The binder covered a mostly helical surface of TsaB, a bacterial protein involved in tRNA modification. Leucines, isoleucines and alanines from neighbouring helices formed a nonpolar patch there, bordered by lysines and acidic residues. The binder was a nanobody of 122 residues, numbered here sequentially along its chain, as is the target. All structures and binding outcomes below were computed by a predictive model rather than measured.

Target sequence: MKLYIDTSDGKKIIVGVDDEKFETEARKEKSQKLLPFIDELLKKQGKKIKDITEIEVNTGPGSYTGLRVGVSVANAIGWALDIPVNGKDIKKGDTVEIKYET

Starting nanobody: EVQLLESGGGEVQPGGSLRLSCAASGFTVSDYLMSWYRQAPGKQREWVSTIFYDDLALYAESVKGRFTISRDNAKNTLYLQMSSLRAEDTAVYYCAKANDGGEPRVEDFYSWGQGTLVTVKP

This is the structural model for those sequences.
């Protein structure tokens, strides 16, 4: 199962489970909403966090505060499950970083 | 009624250890996503750690390797074991239970405790 995380927009959180994308309004408190939102979506589909085999996360451009939440969560899950994030091997120290637009 | 009571905060020296407890009532801890957050003076509330009902534990990068989240299902209690404490760990620590009902709610993703203060002396 593929997990997609996009917290780049200052007004919302987007989470994808395989080919379906879901969103919730999150003008504030993204750090408080992202993990419960992921958990709720997986529960509704009868799936568990441990069923994730790869993660894609939006690294920017966008809201810096929002991007940090999404990237931090993606890296944490990738490390805990020993799965790739944006194709990177997190256990070998290749963490996903935010891209800043110049 | 859901209630969360944090305890175990206090003063410690740098490099010291503390174990925070969150005694829960009105729900079974092992059935929910449970989290620790912290808020330092003048700062926004910050995510620290989360444990899923299948015991997968996640940590913020700033605490990974130093903090361990766990729970004791017999005591219906969530824990945060903190070690190698630093001055920047000084904050009020909050226990949080993910609300459920099968539906996302914009304003009420967590139920919160009142917090316990951790002070790491210089």
């Amino acid at each position: 199962m593929k997990l997609y995380i996009d917290t780049s927009d200052g007004k919302k959180i987007i989470v994808g489970v395989d080919d379906e994308k879901f969103e919730t309004e999150a003008r504030k408190e993204k750090s408080q909403k992202l993990l419960p939102f992921i958990d709720e979506l997986l529960k509704k589909q009868g799936k568990k966090i441990k069923d994730i085999t790869e993660i894609e996360v939006n690294t920017g451009p966008g809201s810096y505060t929002g991007l940090r939440v999404g990237v931090s969560v993606a890296n944490a899950i990738g490390w805990a499950l020993d799965i790739p994030v944006n194709g990177k091997d997190i256990k070998k120290g290749d963490t996903v970083e935010i891209k800043y637009e110049t | 009624e859901v209630q969360l009571l944090e305890s175990g905060g206090g003063e410690v020296q740098p490099g010291g250890s503390l174990r925070l407890s969150c005694a829960a009532s009105g729900f079974t801890v092992s059935d929910y996503l449970m989290s620790w957050y912290r808020q330092a003076p003048g700062k926004q509330r910050e995510w620290v750690s989360t444990i899923f009902y299948d015991d997968l534990a996640l940590y913020a990068e700033s605490v990974k390797g130093r903090f361990t989240i766990s729970r004791d299902n017999a005591k219906n209690t969530l824990y945060l074991q903190m070690s190698s404490l630093r001055a920047e760990d000084t904050a009020v620590y909050y226990c949080a239970k993910a609300n459920d009902g099968g539906e996302p709610r914009v304003e009420d993703f967590y139920s919160w405790g009142q917090g316990t203060l951790v002070t790491v002396k210089p």

## Candidate 1: L58N

The binder's L58, in CDR2, lay against target residues L35, A76 and I77. Checked in silico, L58N looked like a large downgrade. No reliable binding arrangement emerged, probably because a polar amide was costly to bury among side chains offering no hydrogen bonds.

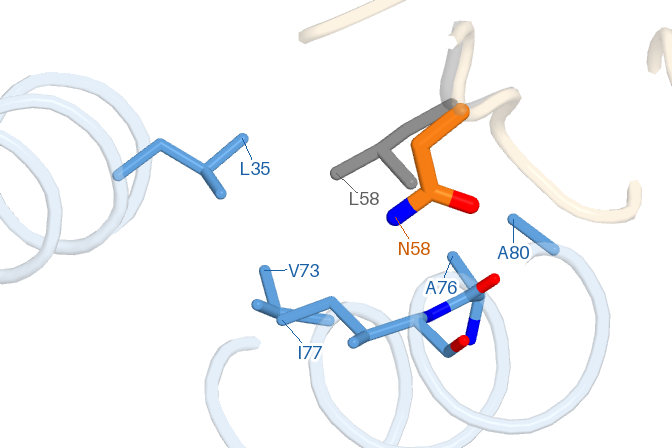
L58N laid onto the earlier design's pose, with the old side chain gray, the new one orange and target residues L35, V73, A76, I77 and A80 blue. In every panel, a dashed line is a polar contact in that particular model; the text goes by what most predictions agree on, which may be fewer bonds.

## Candidate 2: G102N

In the binder's CDR3, G102 only grazed the target's E40. Predicted affinity was higher with G102N, which became the best design so far. The asparagine made no consistent target contact, so the contacts did not explain the gain, though replacing a flexible glycine may have steadied the loop.

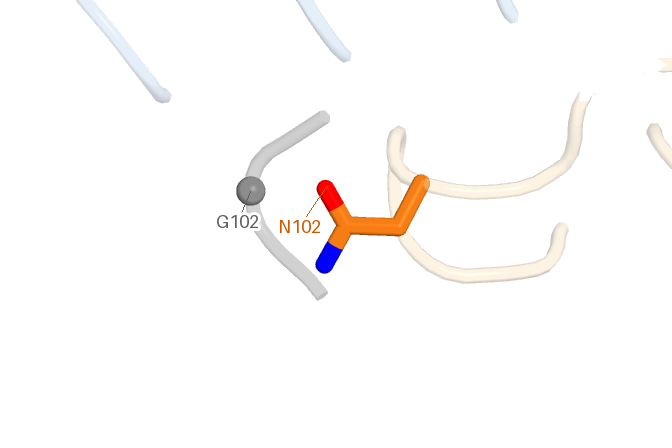
G102N, with the old binder laid onto the new pose and no target residue near enough to draw.

## Candidate 3: L56V

CDR2's L56 nestled among the target's I49, A80 and L81. With L56V, binding was expected to be far poorer, and leucine stayed. The variant could not be placed with confidence. Valine is also nonpolar, so the site probably depended on leucine's particular reach and shape.

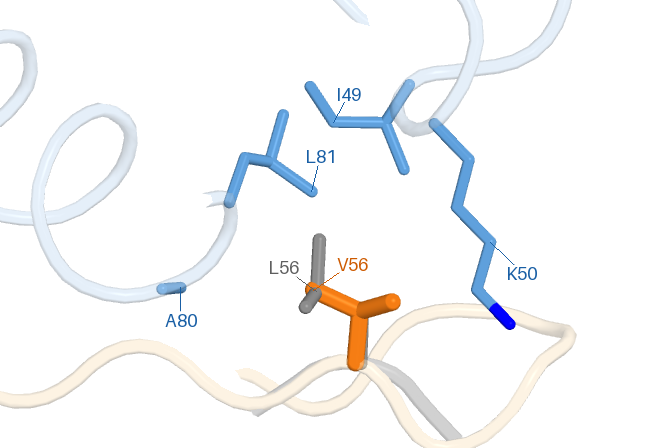
L56V laid onto the earlier design's pose, beside target residues I49, K50, A80 and L81.

## Candidate 4: Y59I

Y59, also in CDR2, just brushed the target's A76. Set against the best design so far, Y59I was far inferior in predicted binding and was dropped. It gave no convincing complex. Such a faint contact could hardly account for this; perhaps the tyrosine supported the nanobody's own structure.

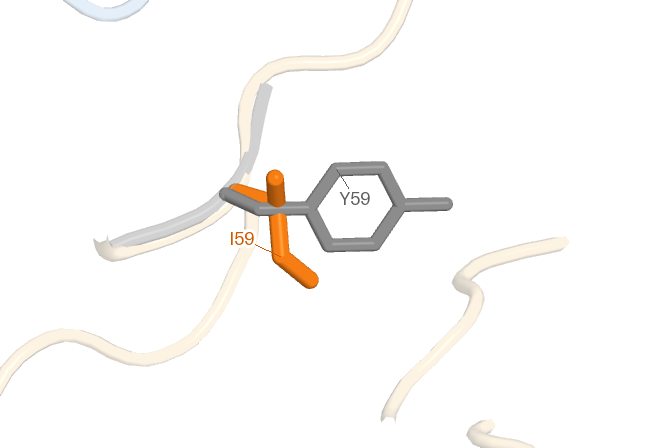
Y59I laid onto the earlier design's pose, with no target residue near enough to draw.

## Candidate 5: L58I+F109M

The binder's L58 touched the target's L35, A76 and I77, while F109 in CDR3 met the target's K33, P36 and F37. Modelling L58I+F109M suggested essentially unchanged binding, and neither substitution was kept. Isoleucine retained leucine's partners, and methionine held K33 and P36 but lost F37. Both probably preserved enough nonpolar bulk, although neither was tested alone.

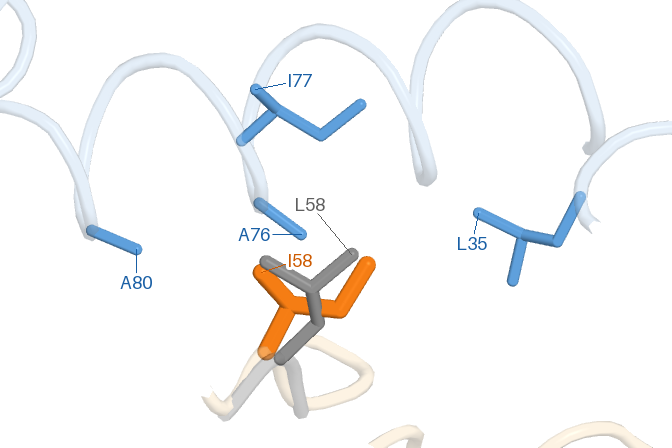
L58I beside target residues L35, A76, I77 and A80.

## Candidate 6: F109Y

This substitution added a hydroxyl to the binder ring that rested on the target's K33, P36 and F37. In silico, F109Y looked like a major step down. The nanobody shifted, leaving its Y109 against the target's I90 and T95. The original site may have had no room for a polar tip on the ring.

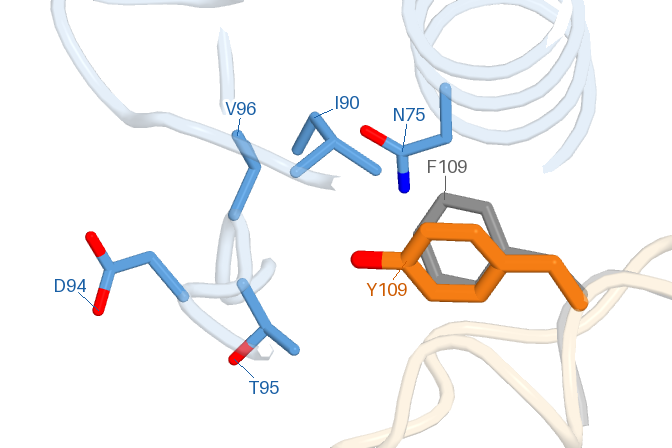
F109Y, with the old binder laid onto the new pose, near target residues including I90 and T95.

## Candidate 7: L56W

Tryptophan replaced the binder leucine that contacted the target's I49, A80 and L81. Computed affinity was far lower for L56W, so it was set aside. No dependable pose was found. With both a smaller and a larger side chain faring badly, a close fit seemed to matter more than hydrophobicity alone.

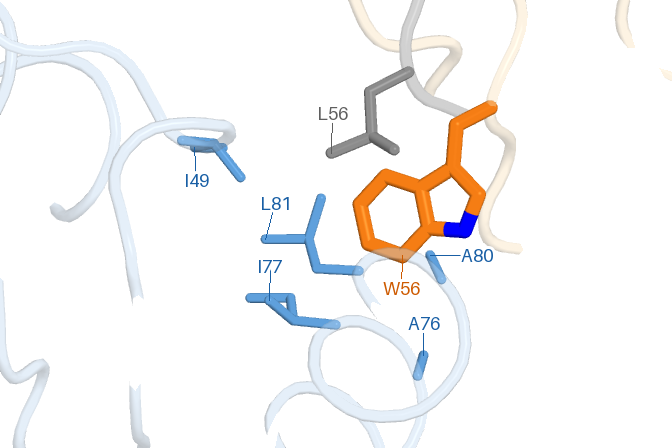
L56W beside target residues I49, A76, I77, A80 and L81.

## Candidate 8: V106P

The backbone of CDR3's V106 had hydrogen-bonded to the target's K33 in the starting design, but the residue had no stable contact in the best design so far. With V106P, binding was predicted to be much poorer, and valine remained. The binder's placement became uncertain, which the contacts did not explain. Proline restricts the backbone and removes its amide hydrogen, so it may have distorted the loop.

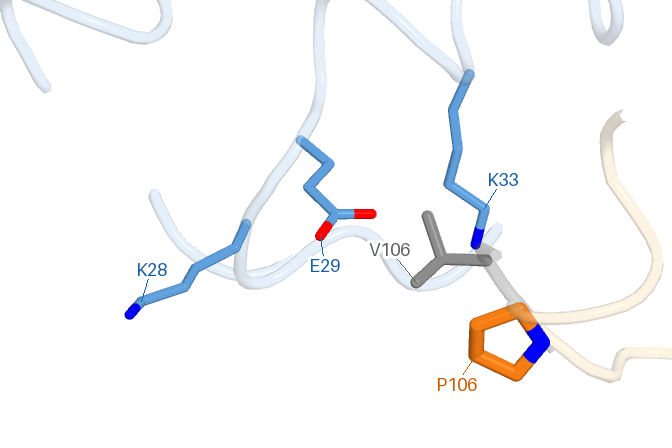
V106P laid onto the earlier design's pose, near target residues K28, E29 and K33.

## Candidate 9: G101N+P104D

In CDR3, G101 lightly touched the target's E40, and P104 had no regular partner. G101N+P104D proved superior in modelled binding and became the best design so far. N101 still only skimmed E40 and D104 made no lasting contact, but the binder's N102 gained a hydrogen bond from its backbone to E40. The pair probably adjusted the loop's shape, and neither substitution could be credited alone.

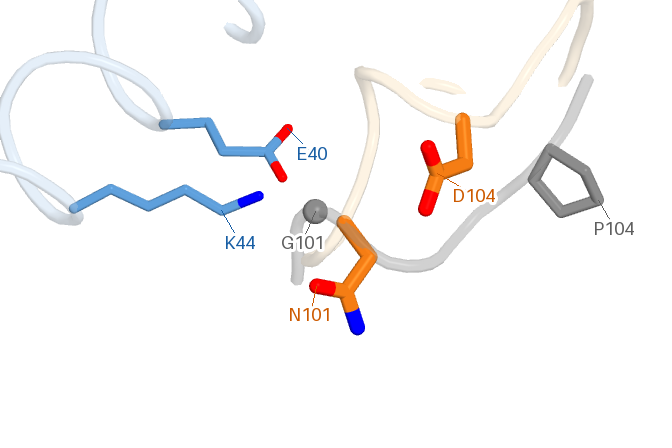
G101N+P104D near target residues E40 and K44.

## Candidate 10: Y53G+D54E

CDR2's Y53 hydrogen-bonded to the target's D39 and leaned on D39 and K43, while its neighbour D54 lay against the target's K50. The calculation for Y53G+D54E suggested far poorer binding, and the pair was discarded. No credible complex formed. Glycine may have loosened the loop, or the longer glutamate may have fitted badly.

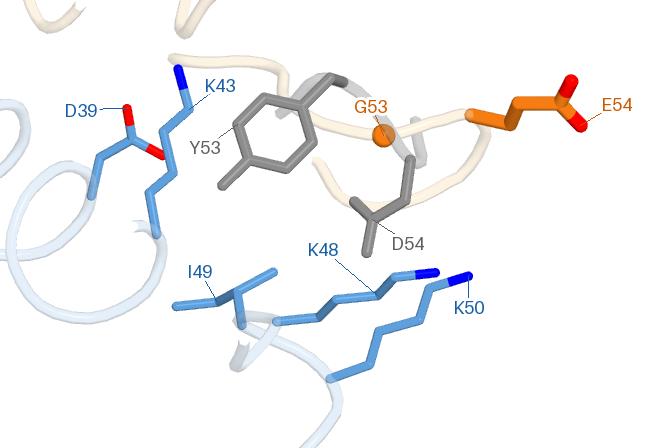
Y53G+D54E laid onto the earlier design's pose, near target residues including D39, K43 and K50.

## Candidate 11: L58Y

Tyrosine took the place of the binder leucine seated on the target's L35, A76 and I77. On computational inspection, L58Y looked like a severe downgrade and was not kept. The nanobody had no well-defined position, plausibly because the long, rigid ring was too large for the site.

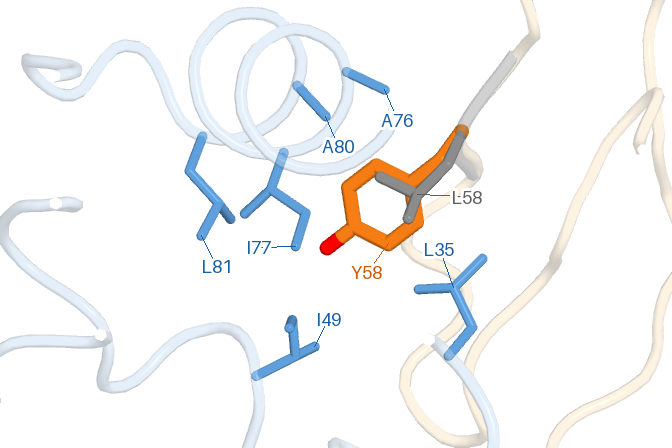
L58Y laid onto the earlier design's pose, near target residues including L35, A76 and I77.

## Candidate 12: F109L

The binder's F109 now contacted the target's T24, K33 and P36. Predicted affinity was lower with F109L, so phenylalanine stayed. Leucine reached only K33. The binder's V106 picked up the target's E29, but binder residues L33 and Y37 lost their packing against the target's L35 and S31, respectively, and the binder's N102 lost its bond to E40. Leucine was perhaps too short to span a surface that phenylalanine and methionine could cover.

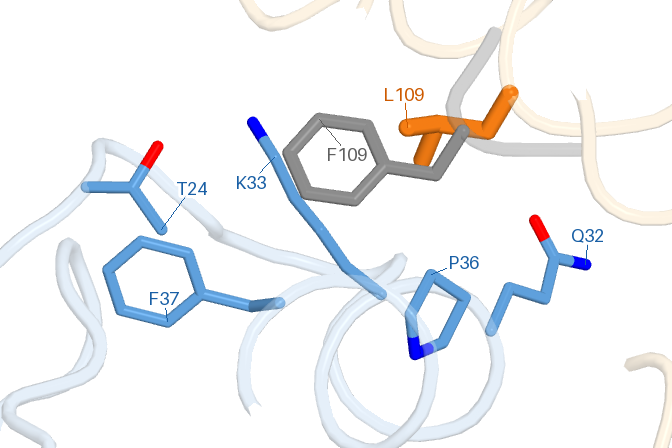
F109L beside target residues T24, Q32, K33, P36 and F37.

## Candidate 13: N101E

CDR3's N101 made only glancing contact with the target's E40. Compared with the best design so far, N101E was inferior in computed binding and was rejected. The glutamate found no steady partner, the binder's N102 lost its backbone bond to E40, and the binder's L33 came away from the target's L35. Repulsion between the new carboxylate and E40 was a plausible cause.

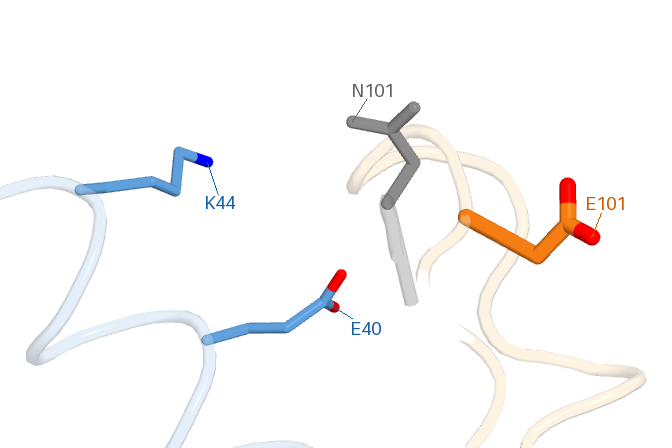
N101E near target residues E40 and K44.

## Candidate 14: Y53D+D54W

The binder's Y53 engaged the target's D39 and K43, and its D54 met the target's K50. Modelling Y53D+D54W pointed to much weaker binding, and neither was retained. The pose moved: W54 lay on the target's L35, P36 and D39 and hydrogen-bonded to D39, while D53 grazed the target's Q32 and P36. The binder's T50 lost its contact with L35, and its N102 the bond to E40. An acid near D39, a bulky tryptophan, or both may have displaced the loop.

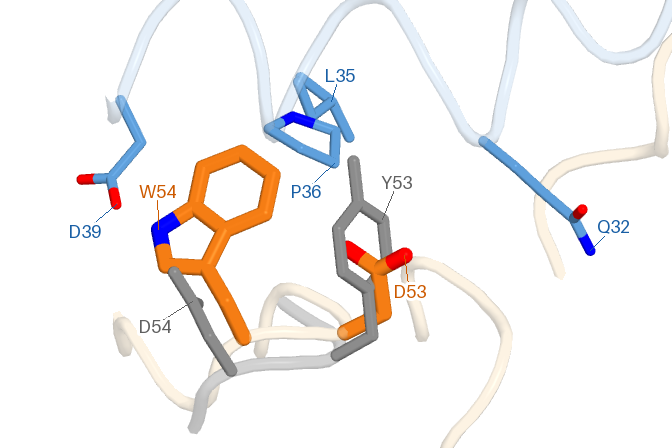
Y53D+D54W, with the old binder laid onto the new pose, near target residues Q32, L35, P36 and D39.

## Candidate 15: Y53T

Here the binder's Y53 changed alone, giving up the side chain that hydrogen-bonded to the target's D39 and touched K43. With Y53T, binding was expected to be better, making it the best design so far. Threonine merely brushed the target's K48. However, the binder's F52 gained the target's L35, and the binder's D54 now rested on K48 and hydrogen-bonded to the backbone of the target's K50. A smaller residue probably let its neighbours settle closer.

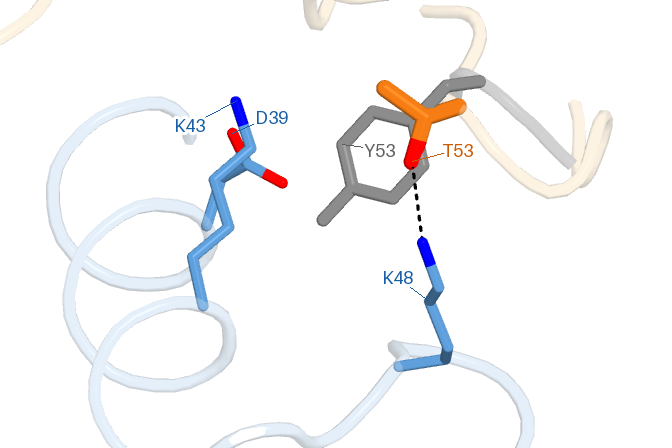
Y53T beside target residues D39, K43 and K48.

## Candidate 16: L58Y

With T53 in place, the binder's L58 still sat on the target's L35, A76 and I77. Against this background, L58Y was far inferior in predicted binding, and leucine again stayed. This time tyrosine had a modelled position, on the target's I49, I77 and A80, away from L35 and A76. The binder's F109 gained the target's F37, but binder T50 lost target L35, and binder D54 lost its packing and backbone hydrogen bond with target K50. The ring likely pushed CDR2 out of register.

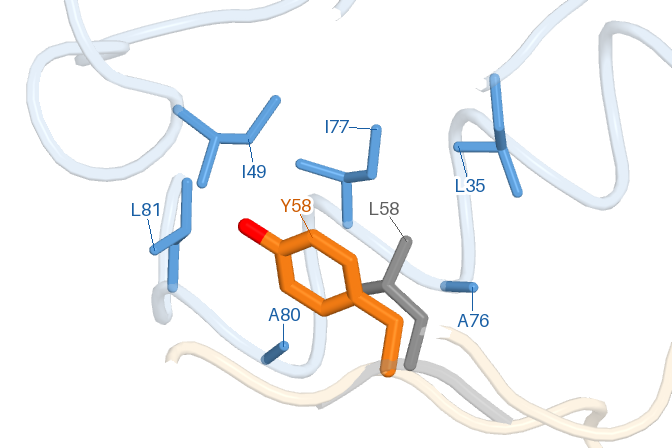
L58Y beside target residues L35, I49, A76, I77, A80 and L81.

## Candidate 17: F52I

CDR2's F52 bridged the target's L35, D39 and I49. Checked in silico, F52I looked like a large downgrade and was dropped. No trustworthy pose remained, suggesting that a shorter, branched side chain could not replace the broad, flat ring.

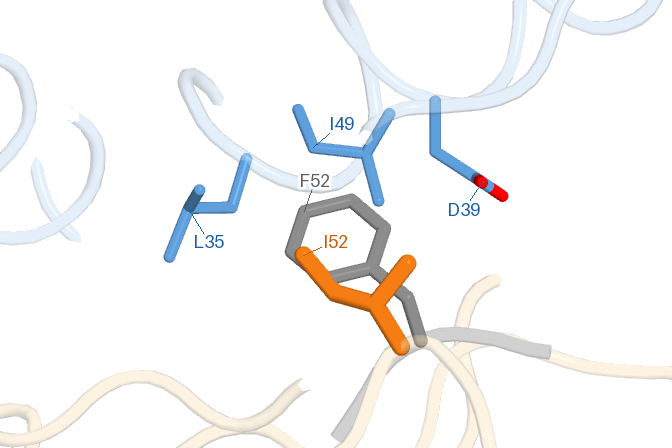
F52I laid onto the earlier design's pose, beside target residues L35, D39 and I49.

## What this surface asked of a binder

The best design overall was candidate 15, carrying Y53T+G101N+G102N+P104D. It was predicted to bind far better than the starting nanobody, with a confidently modelled interface.

Final nanobody: EVQLLESGGGEVQPGGSLRLSCAASGFTVSDYLMSWYRQAPGKQREWVSTIFTDDLALYAESVKGRFTISRDNAKNTLYLQMSSLRAEDTAVYYCAKANDNNEDRVEDFYSWGQGTLVTVKP

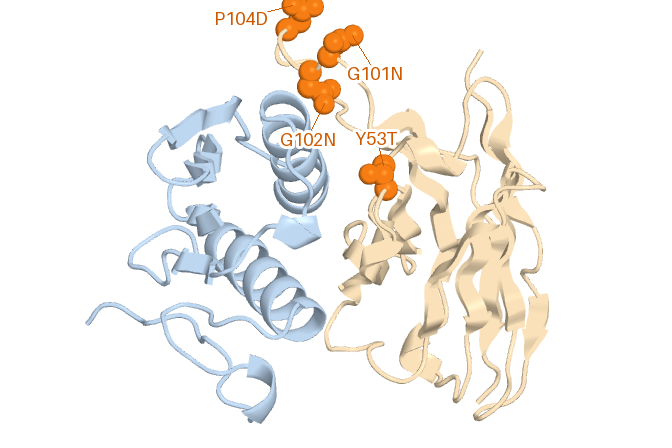
The whole final complex, with the target pale blue, the binder pale orange and the side chains that differ from the start as orange spheres.

The predictions favored a closely fitted nonpolar core in CDR2: an aromatic F52 over the target's L35 and I49, leucine at 56 against the target's I49, A80 and L81, and leucine, or possibly isoleucine, at 58 against the target's L35, A76 and I77. In CDR3, they favored a long nonpolar side chain at 109 that reached both K33 and P36 on the target. Around these, the binder's L33, W47 and T50 also met L35, and its Y37, Y110 and W112 gathered at the target's Q32, although none of those positions was varied.

The predicted gains came at the rim, from modest polar residues that hardly touched the target themselves. Threonine at binder position 53 accompanied added contacts by F52 and D54, while N101, N102 and D104 together gave a loop that hydrogen-bonded to the target's E40.

The predictions argued against resizing the binder's L56, placing asparagine or tyrosine at 58, using tyrosine or leucine at 109, and putting glutamate at 101 beside the target's E40. They also disfavored isoleucine at 52 and both paired replacements of 53 and 54. Finally, Y59I and V106P suggested that a binder residue with little target contact was not necessarily free to change.